# Fitting a nanobody to a helix and a strand edge

The surface this nanobody covers is a helix lying beside the edge of a small β-sheet. The helix offers lysines and a leucine, while the strands and a nearby loop offer acidic side chains and isoleucines. It belongs to the bacterial UPF0235 protein GW756_03580.

Target sequence: MEFLASLKAQLKSKKDLKLKVKVTPSAPRSEIFDQLADGTLKVRLQAPPENGKANKALLKLLQKEFNAEAEIISGETSSKKQIRLDSREEP

Starting nanobody: QVQLVETGGGLVQTGGSLRLSCKASGRTSSLTAMGWFRQAPGKERDFVAKIRLRKGTTTYADSVKGRFTISRDNASNMVYLLMNNLKPEDTAVYYCAASDVLGIRSTSASFYDYWGQGTQVTVSS

Folding the sequences together gives this model.
Amino acid sequence: MEFLASLKAQLKSKKDLKLKVKVTPSAPRSEIFDQLADGTLKVRLQAPPENGKANKALLKLLQKEFNAEAEIISGETSSKKQIRLDSREEP
Amino acid sequence: QVQLVETGGGLVQTGGSLRLSCKASGRTSSLTAMGWFRQAPGKERDFVAKIRLRKGTTTYADSVKGRFTISRDNASNMVYLLMNNLKPEDTAVYYCAASDVLGIRSTSASFYDYWGQGTQVTVSS
């Protein structure tokens, strides 16, 4: 997806990045599948809707996708969340 | 699998100091954060402090700010809790915890995947 490549380039350049996400839990698979006009990423998660499980699954998905550490900075109990990514330094 | 072992608990007088240590072993390369929780009898496990292993960023419960200091030594896979100016209300079992994710600004225990067995801290009047 072109928008993911753009975000990865921004993260590599700036070393950190803030994202908005909109989460749908209890999906057949976990994936980032779209971006809204305002830049918000649409994410579906295989994890159940309980906030702790879905939130952990979201963070693991983002960490793998972006090769970064990920943290929810707002919206812990909401489907709309703000995430901070911090790039992992790679040789 | 990650194993956590706490040491350094004991009995100390009010106003005293104690340093807890937590050794992480096993597959530690995926860990992003480590921290301390405590549980007094009849109470739920409460957040004390956490540290982000790569950056060293710390977070403290309000009740311990200014008195407790969390630190890490990544080369030895150790995390420490220096507890100064101890009070009787600090009496609890202290648990080391570790996570694959940074978690949320939340201090919830549910984000920690790995736990130690706990070490008793008793602060006498």

Numbering runs sequentially along each chain, without an antibody scheme. All structures here are computed, so every effect on binding is a prediction rather than a measurement.

At the start, the binder's T32 in CDR1 and R52, R54 and K55 in CDR2 gather around target E69 and D86. CDR3 reaches from the target helix, between N55 and Q63, across the strand at E69 to I72, and on to E76. Each variant is compared with the working design, the best one so far.

## 1. R54→A/R105→N

Binder R54 forms a salt bridge with target E69 and leans on target R88, while binder R105 only grazes target I72. What happens when both arginines become smaller and neutral?

Prediction: The variant is predicted to bind more weakly, and the starting design stays. No reliable binding pose emerges. Losing the contact with E69 may contribute, but the two edits cannot be separated.

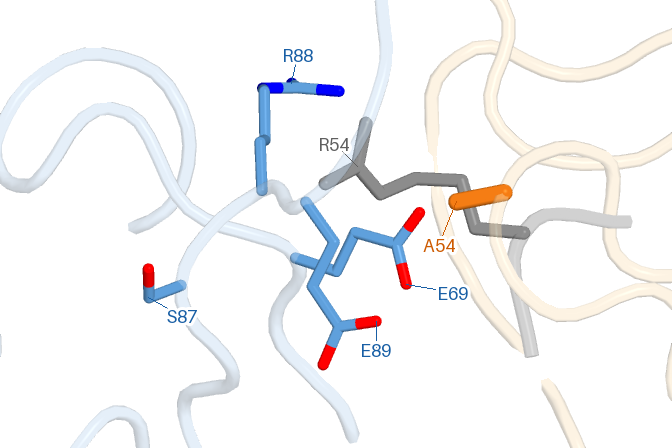
Binder edit R54→A, with the old side chain gray, the new one orange, and target E69, S87, R88 and E89 blue. These views use one predicted model apiece and draw its polar contacts as dashes; the text follows the consensus of the predictions, so the two can differ.

## 2. R105→P

Binder R105, in CDR3, makes only that glancing contact with target I72. How does proline fare here?

Prediction: Tighter binding is predicted, and R105→P enters the working design. The proline ring rests against target I72 and I73, and binder G103 gains a backbone hydrogen bond to the backbone of I72. A nonpolar ring probably suits the isoleucines, and its rigidity may hold the loop along the strand edge.

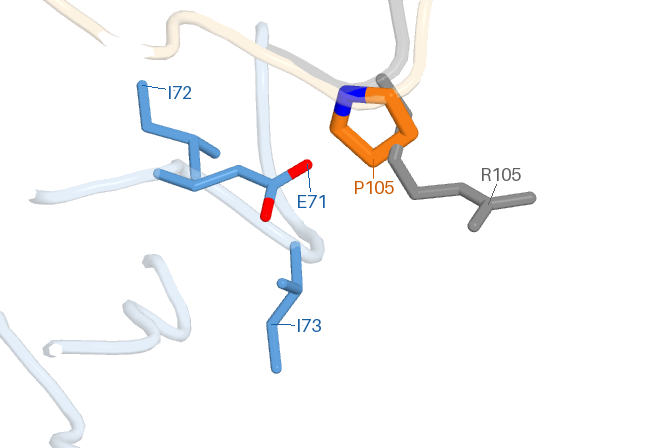
Binder edit R105→P beside target E71, I72 and I73.

## 3. R52→G/D113→L

Binder R52 makes salt bridges to target E69 and D86, and binder D113 makes one to target K56 on the helix. What follows from removing both charges?

Prediction: This variant is predicted to bind far more weakly and is set aside. It has no dependable placement on the target, plausibly because charge pairs vanish on both sides of the site.

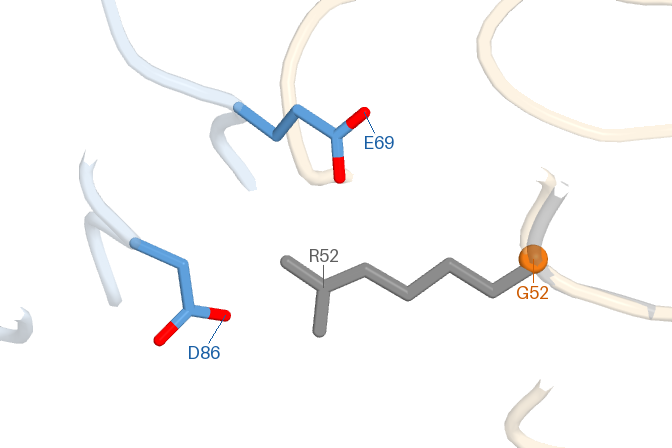
Binder edit R52→G near target E69 and D86, with the variant laid onto the earlier design's pose.

## 4. R52→S

Now binder R52, the partner of target E69 and D86, changes alone. Can a small polar serine do its job?

Prediction: Binding is predicted to be far weaker, so R52 stays. Again the pose is uncertain, but this time a single edit is responsible. Arginine's long, positive side chain probably ties the two acidic residues to CDR2, and serine has neither the reach nor the charge.

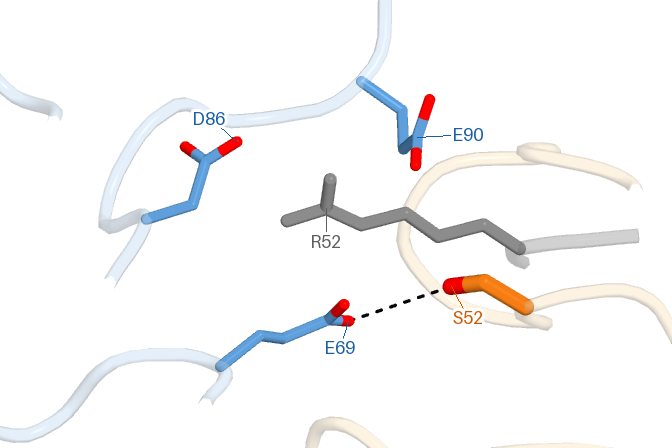
Binder edit R52→S with target E69, D86 and E90.

## 5. D100→Q/D113→W

Binder D100 hydrogen bonds through its backbone to target Q63, and binder D113 pairs with target K56. How does the helix receive an amide and a large aromatic ring instead?

Prediction: The variant is predicted to bind much more weakly and is dropped. No convincing complex forms in the model. Removing negative charge near target K56 and K60 is a plausible cause, as is tryptophan's bulk.

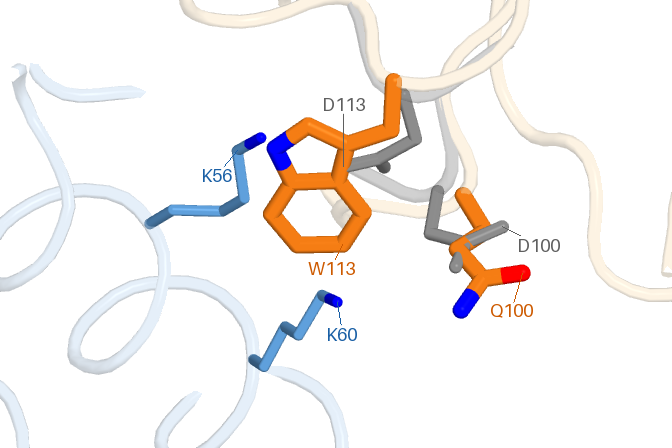
Binder edits D100→Q/D113→W near target K56 and K60, with the variant superimposed on the earlier design's pose.

## 6. L102→N

Binder L102 lies along target E69, A70 and E71, its backbone hydrogen bonded to that of A70. What does a polar side chain of similar size do?

Prediction: Weaker binding is expected, and leucine is retained. N102 only brushes target Q63, A70 and E71, and the backbone bond from binder G103 to target I72 disappears. New salt bridges, from binder R52 to target E71 and binder D100 to target K60, apparently do not compensate. A nonpolar side chain seems to keep the loop seated on the strand.

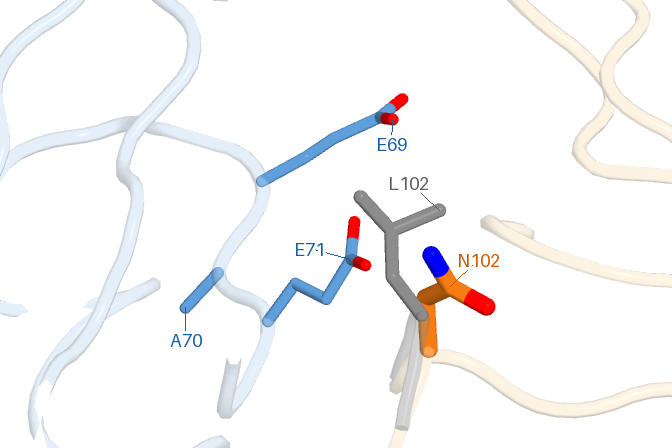
Binder edit L102→N against target E69, A70 and E71.

## 7. D100→K/I104→R

Binder D100 meets target Q63 through its backbone, and binder I104 touches target I72 and E76. What if both become positive?

Prediction: The pair is predicted to bind far more weakly, and neither edit is kept. The model cannot settle on a pose. Arginine could in principle pair with E76, but it may be too large, and the new lysine may be repelled by target K60.

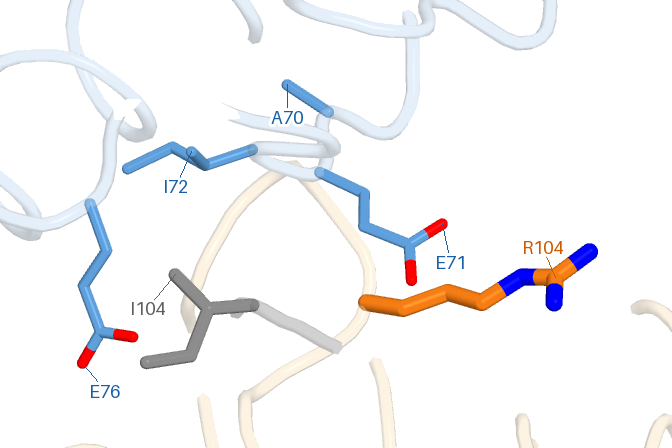
Binder edit I104→R near target A70, E71, I72 and E76, with the variant laid onto the earlier design's pose.

## 8. V101→I

Binder V101 nestles against L59, K60 and Q63 of the target helix. What is one more carbon worth?

Prediction: The variant is predicted to bind more weakly, so valine remains. I101 keeps those neighbors and also reaches target K56, but binder F111 loses contact with target L59. The larger side chain may crowd a space that the two binder residues share.

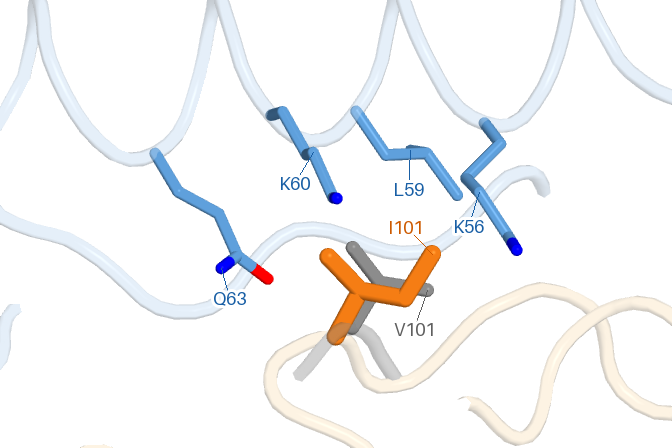
Binder edit V101→I among target K56, L59, K60 and Q63.

## 9. R54→K/D113→E

Binder R54 pairs with target E69 and hydrogen bonds to the backbone of target S87, while binder D113 pairs with target K56. Does shape matter when both charges are preserved?

Prediction: Modeled binding is weaker, and the working design stands. K54 still touches E69 and bonds to S87 but loses the salt bridge. E113 pairs with target K56 and K60, while binder V101 slips off target Q63. These mixed changes do not clearly explain the result.

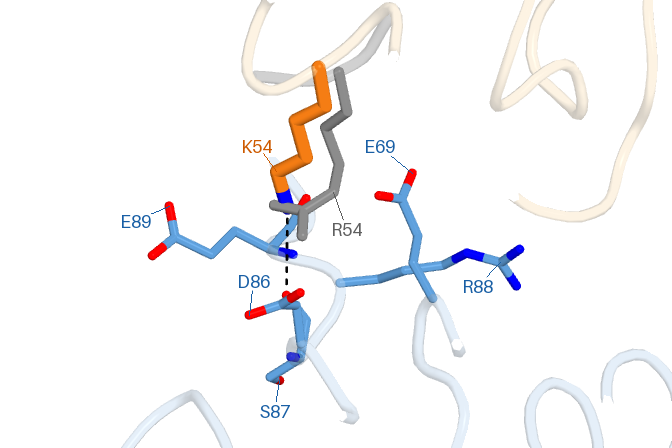
Binder edit R54→K with target E69, D86, S87, R88 and E89.

## 10. R52→N/D113→Y

Binder R52 bridges target E69 and D86, and binder D113 pairs with target K56. Can neutral side chains capable of hydrogen bonding stand in for them?

Prediction: Far weaker binding is predicted, and the variant is discarded. Its position on the target is unresolved. Given variant 4, losing R52 could be enough, so little can be concluded about the tyrosine.

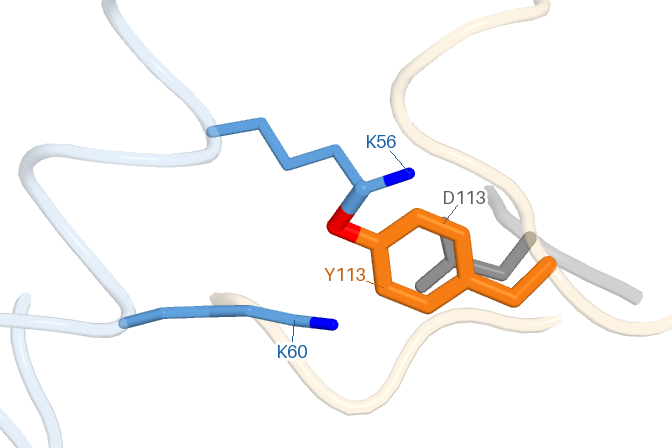
Binder edit D113→Y near target K56 and K60.

## 11. D100→E/F111→Y

Binder D100 has its backbone bond to target Q63, and binder F111 lies against target N55, K56 and L59. What comes of lengthening the acid and adding a hydroxyl to the ring?

Prediction: This variant is predicted to bind more tightly and becomes the working design. E100 keeps the backbone bond and forms a salt bridge with target K60. Y111 hydrogen bonds to N55 and rests on N55 and L59, though no longer on K56. Either new polar contact, or both, could account for the gain.

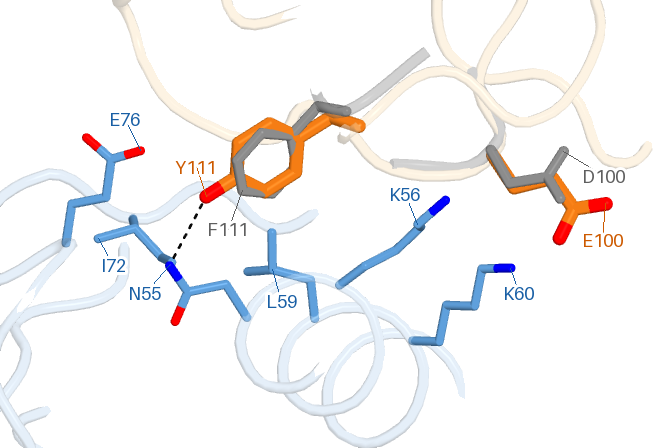
Binder edits D100→E/F111→Y with target N55, K56, L59, K60, I72 and E76.

## 12. I104→S

Binder I104 sits against target I72 and E76. What happens when a small hydroxyl replaces this hydrophobic bulk?

Prediction: The serine variant is predicted to bind more tightly, and the edit is carried forward. S104 gives up I72 but hydrogen bonds to E76, and binder S106 and Y111 now do so too. Serine probably makes room for a cluster of hydroxyls, which suit a carboxylate better than hydrocarbon does.

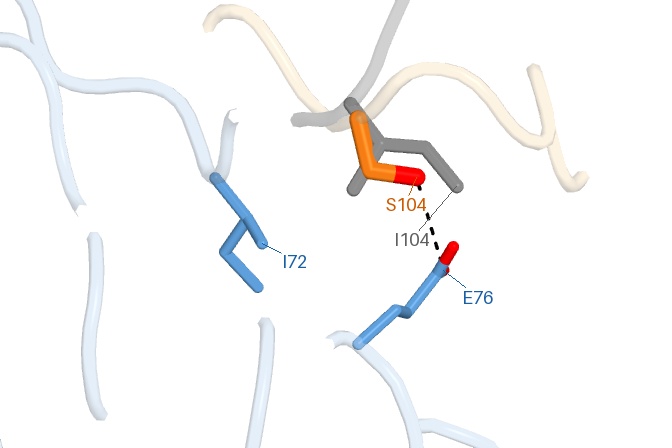
Binder edit I104→S beside target I72 and E76.

## 13. L102→V

Binder L102 still covers target E69, A70 and E71 and shares a backbone bond with A70. How does a shorter nonpolar residue compare?

Prediction: Predicted binding is about the same, and the working design keeps leucine. Valine preserves those contacts, with small shifts elsewhere. Set beside the asparagine of variant 6, this suggests that nonpolar character matters more here than exact length.

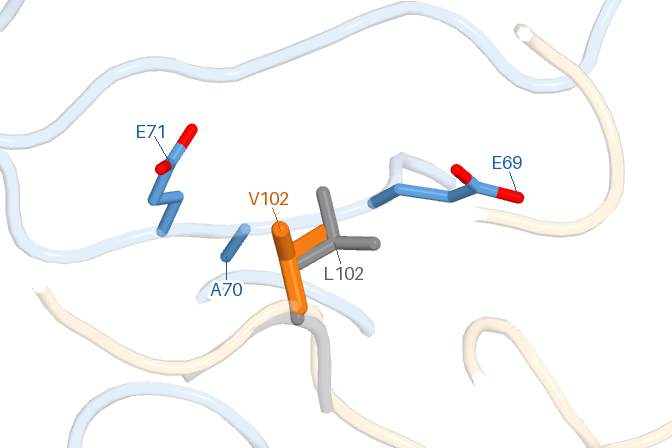
Binder edit L102→V against target E69, A70 and E71.

## 14. V101→Q

In the working design, binder V101 touches target L59 and K60. What does a longer, polar glutamine do there?

Prediction: It is predicted to bind far more weakly, and valine stays. No trustworthy pose is found. Since isoleucine also fared worse, the likely picture is a snug nonpolar site, where extra size is costly and a long polar side chain more so.

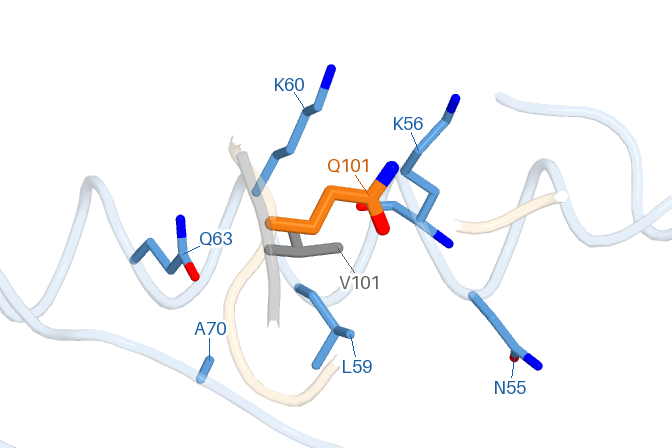
Binder edit V101→Q near target N55, K56, L59, K60, Q63 and A70, with the variant placed on the earlier design's pose.

## 15. S110→Y/D113→R

The backbone of binder S110 hydrogen bonds to target K56, and binder D113 now pairs with target K56 and K60. What results from an added ring and a reversed charge?

Prediction: Much weaker binding is expected, so neither edit is adopted. Neither new residue holds a lasting contact with the target, and binder Y111 loses its contact with target L59 and its hydrogen bond to target E76. Repulsion between arginine and the lysines is a likely factor, though the new tyrosine may share the blame.

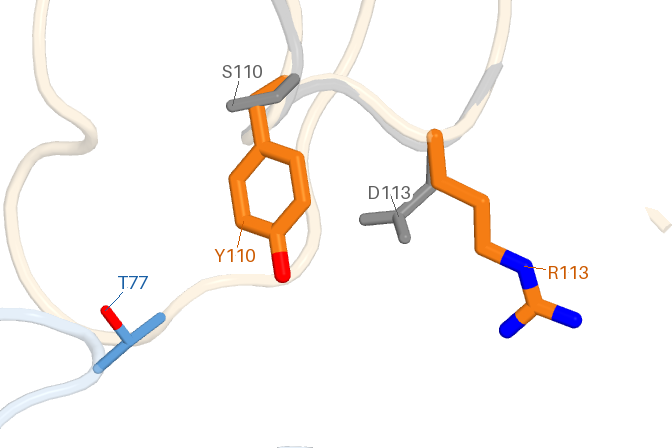
Binder edits S110→Y/D113→R with target T77, the old binder laid onto the new pose.

## 16. G103→L

Binder G103 is hydrogen bonded to target I72, backbone to backbone. What happens when it acquires a hydrophobic side chain?

Prediction: The variant is predicted to bind far more weakly, and glycine remains. L103 reaches target L59, but close contact is lost between binder L102 and target E69, binder E100 and target K60, and binder R52 and target D86. Leucine may act as a wedge where glycine lets the loop lie close.

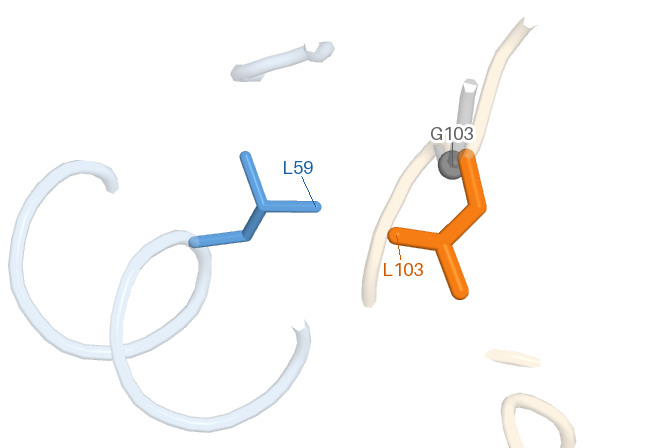
Binder edit G103→L beside target L59.

## 17. T32→P

Binder T32, in CDR1, rests against target E69. Does a proline ring change anything?

Prediction: Computed binding is essentially unchanged, and threonine is kept. Proline touches E69 too, which suggests that this contact does not depend on threonine's hydroxyl.

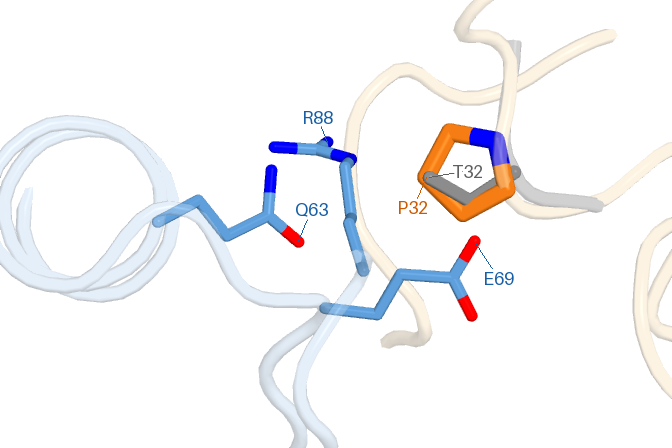
Binder edit T32→P with target Q63, E69 and R88.

## 18. R54→T

Binder R54 now forms salt bridges with target E69 and E90. It also bonds to the backbone of target R88, while lying near that residue's positive charge. How does threonine compare?

Prediction: The variant is predicted to bind about as tightly, and R54 stays. T54 touches E69 and hydrogen bonds to it. That bond, together with relief from repulsion by R88, may offset the lost salt bridges.

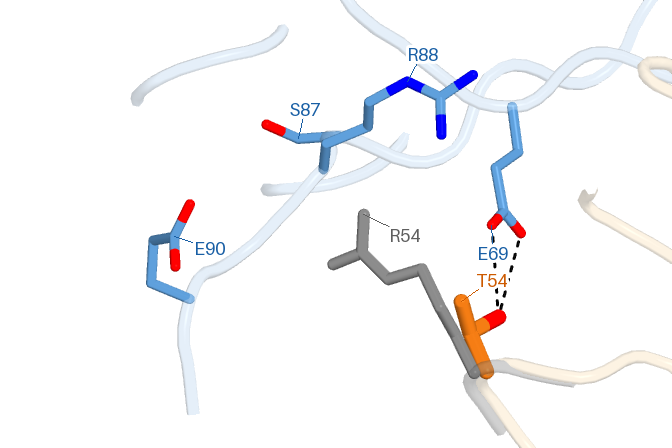
Binder edit R54→T with target E69, S87, R88 and E90.

## What the target wants

The best design overall is variant 12, which carries D100→E/I104→S/R105→P/F111→Y and is predicted to bind far more tightly than the starting nanobody.

Final sequence: QVQLVETGGGLVQTGGSLRLSCKASGRTSSLTAMGWFRQAPGKERDFVAKIRLRKGTTTYADSVKGRFTISRDNASNMVYLLMNNLKPEDTAVYYCAASEVLGSPSTSASYYDYWGQGTQVTVSS

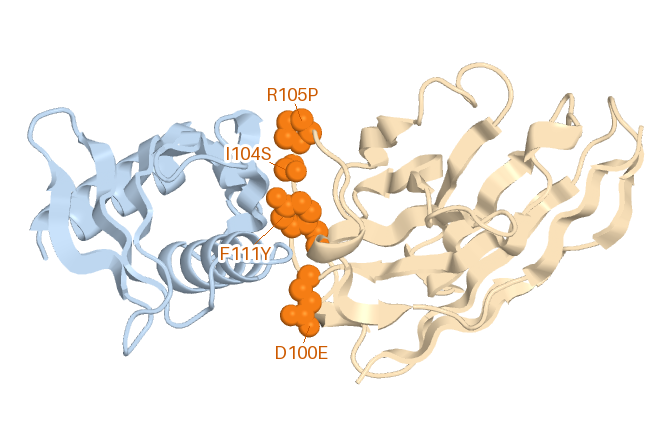
The whole final complex, with the target pale blue, the binder pale orange, and side chains that differ from the start as orange spheres.

Along the strand edge, the predictions favor a CDR3 whose backbone pairs with target A70 and I72. On the binder, that goes with leucine or valine at 102, glycine at 103 and proline at 105. Around target E76 they favor hydroxyls, supplied by binder S104, S106 and Y111. On the helix they favor a compact V101 against target L59, with binder acids at 100 and 113 facing target K56 and K60, although positions 100, 111 and 113 are only ever edited alongside others.

At the acidic patch, the predictions favor binder R52 spanning target E69 and D86, whereas binder position 54 tolerates threonine and position 32 tolerates proline. They argue against shortening and neutralizing R52, enlarging 101 or 103, making 102 polar, and probably against removing or reversing the negative charge that faces the target's lysines.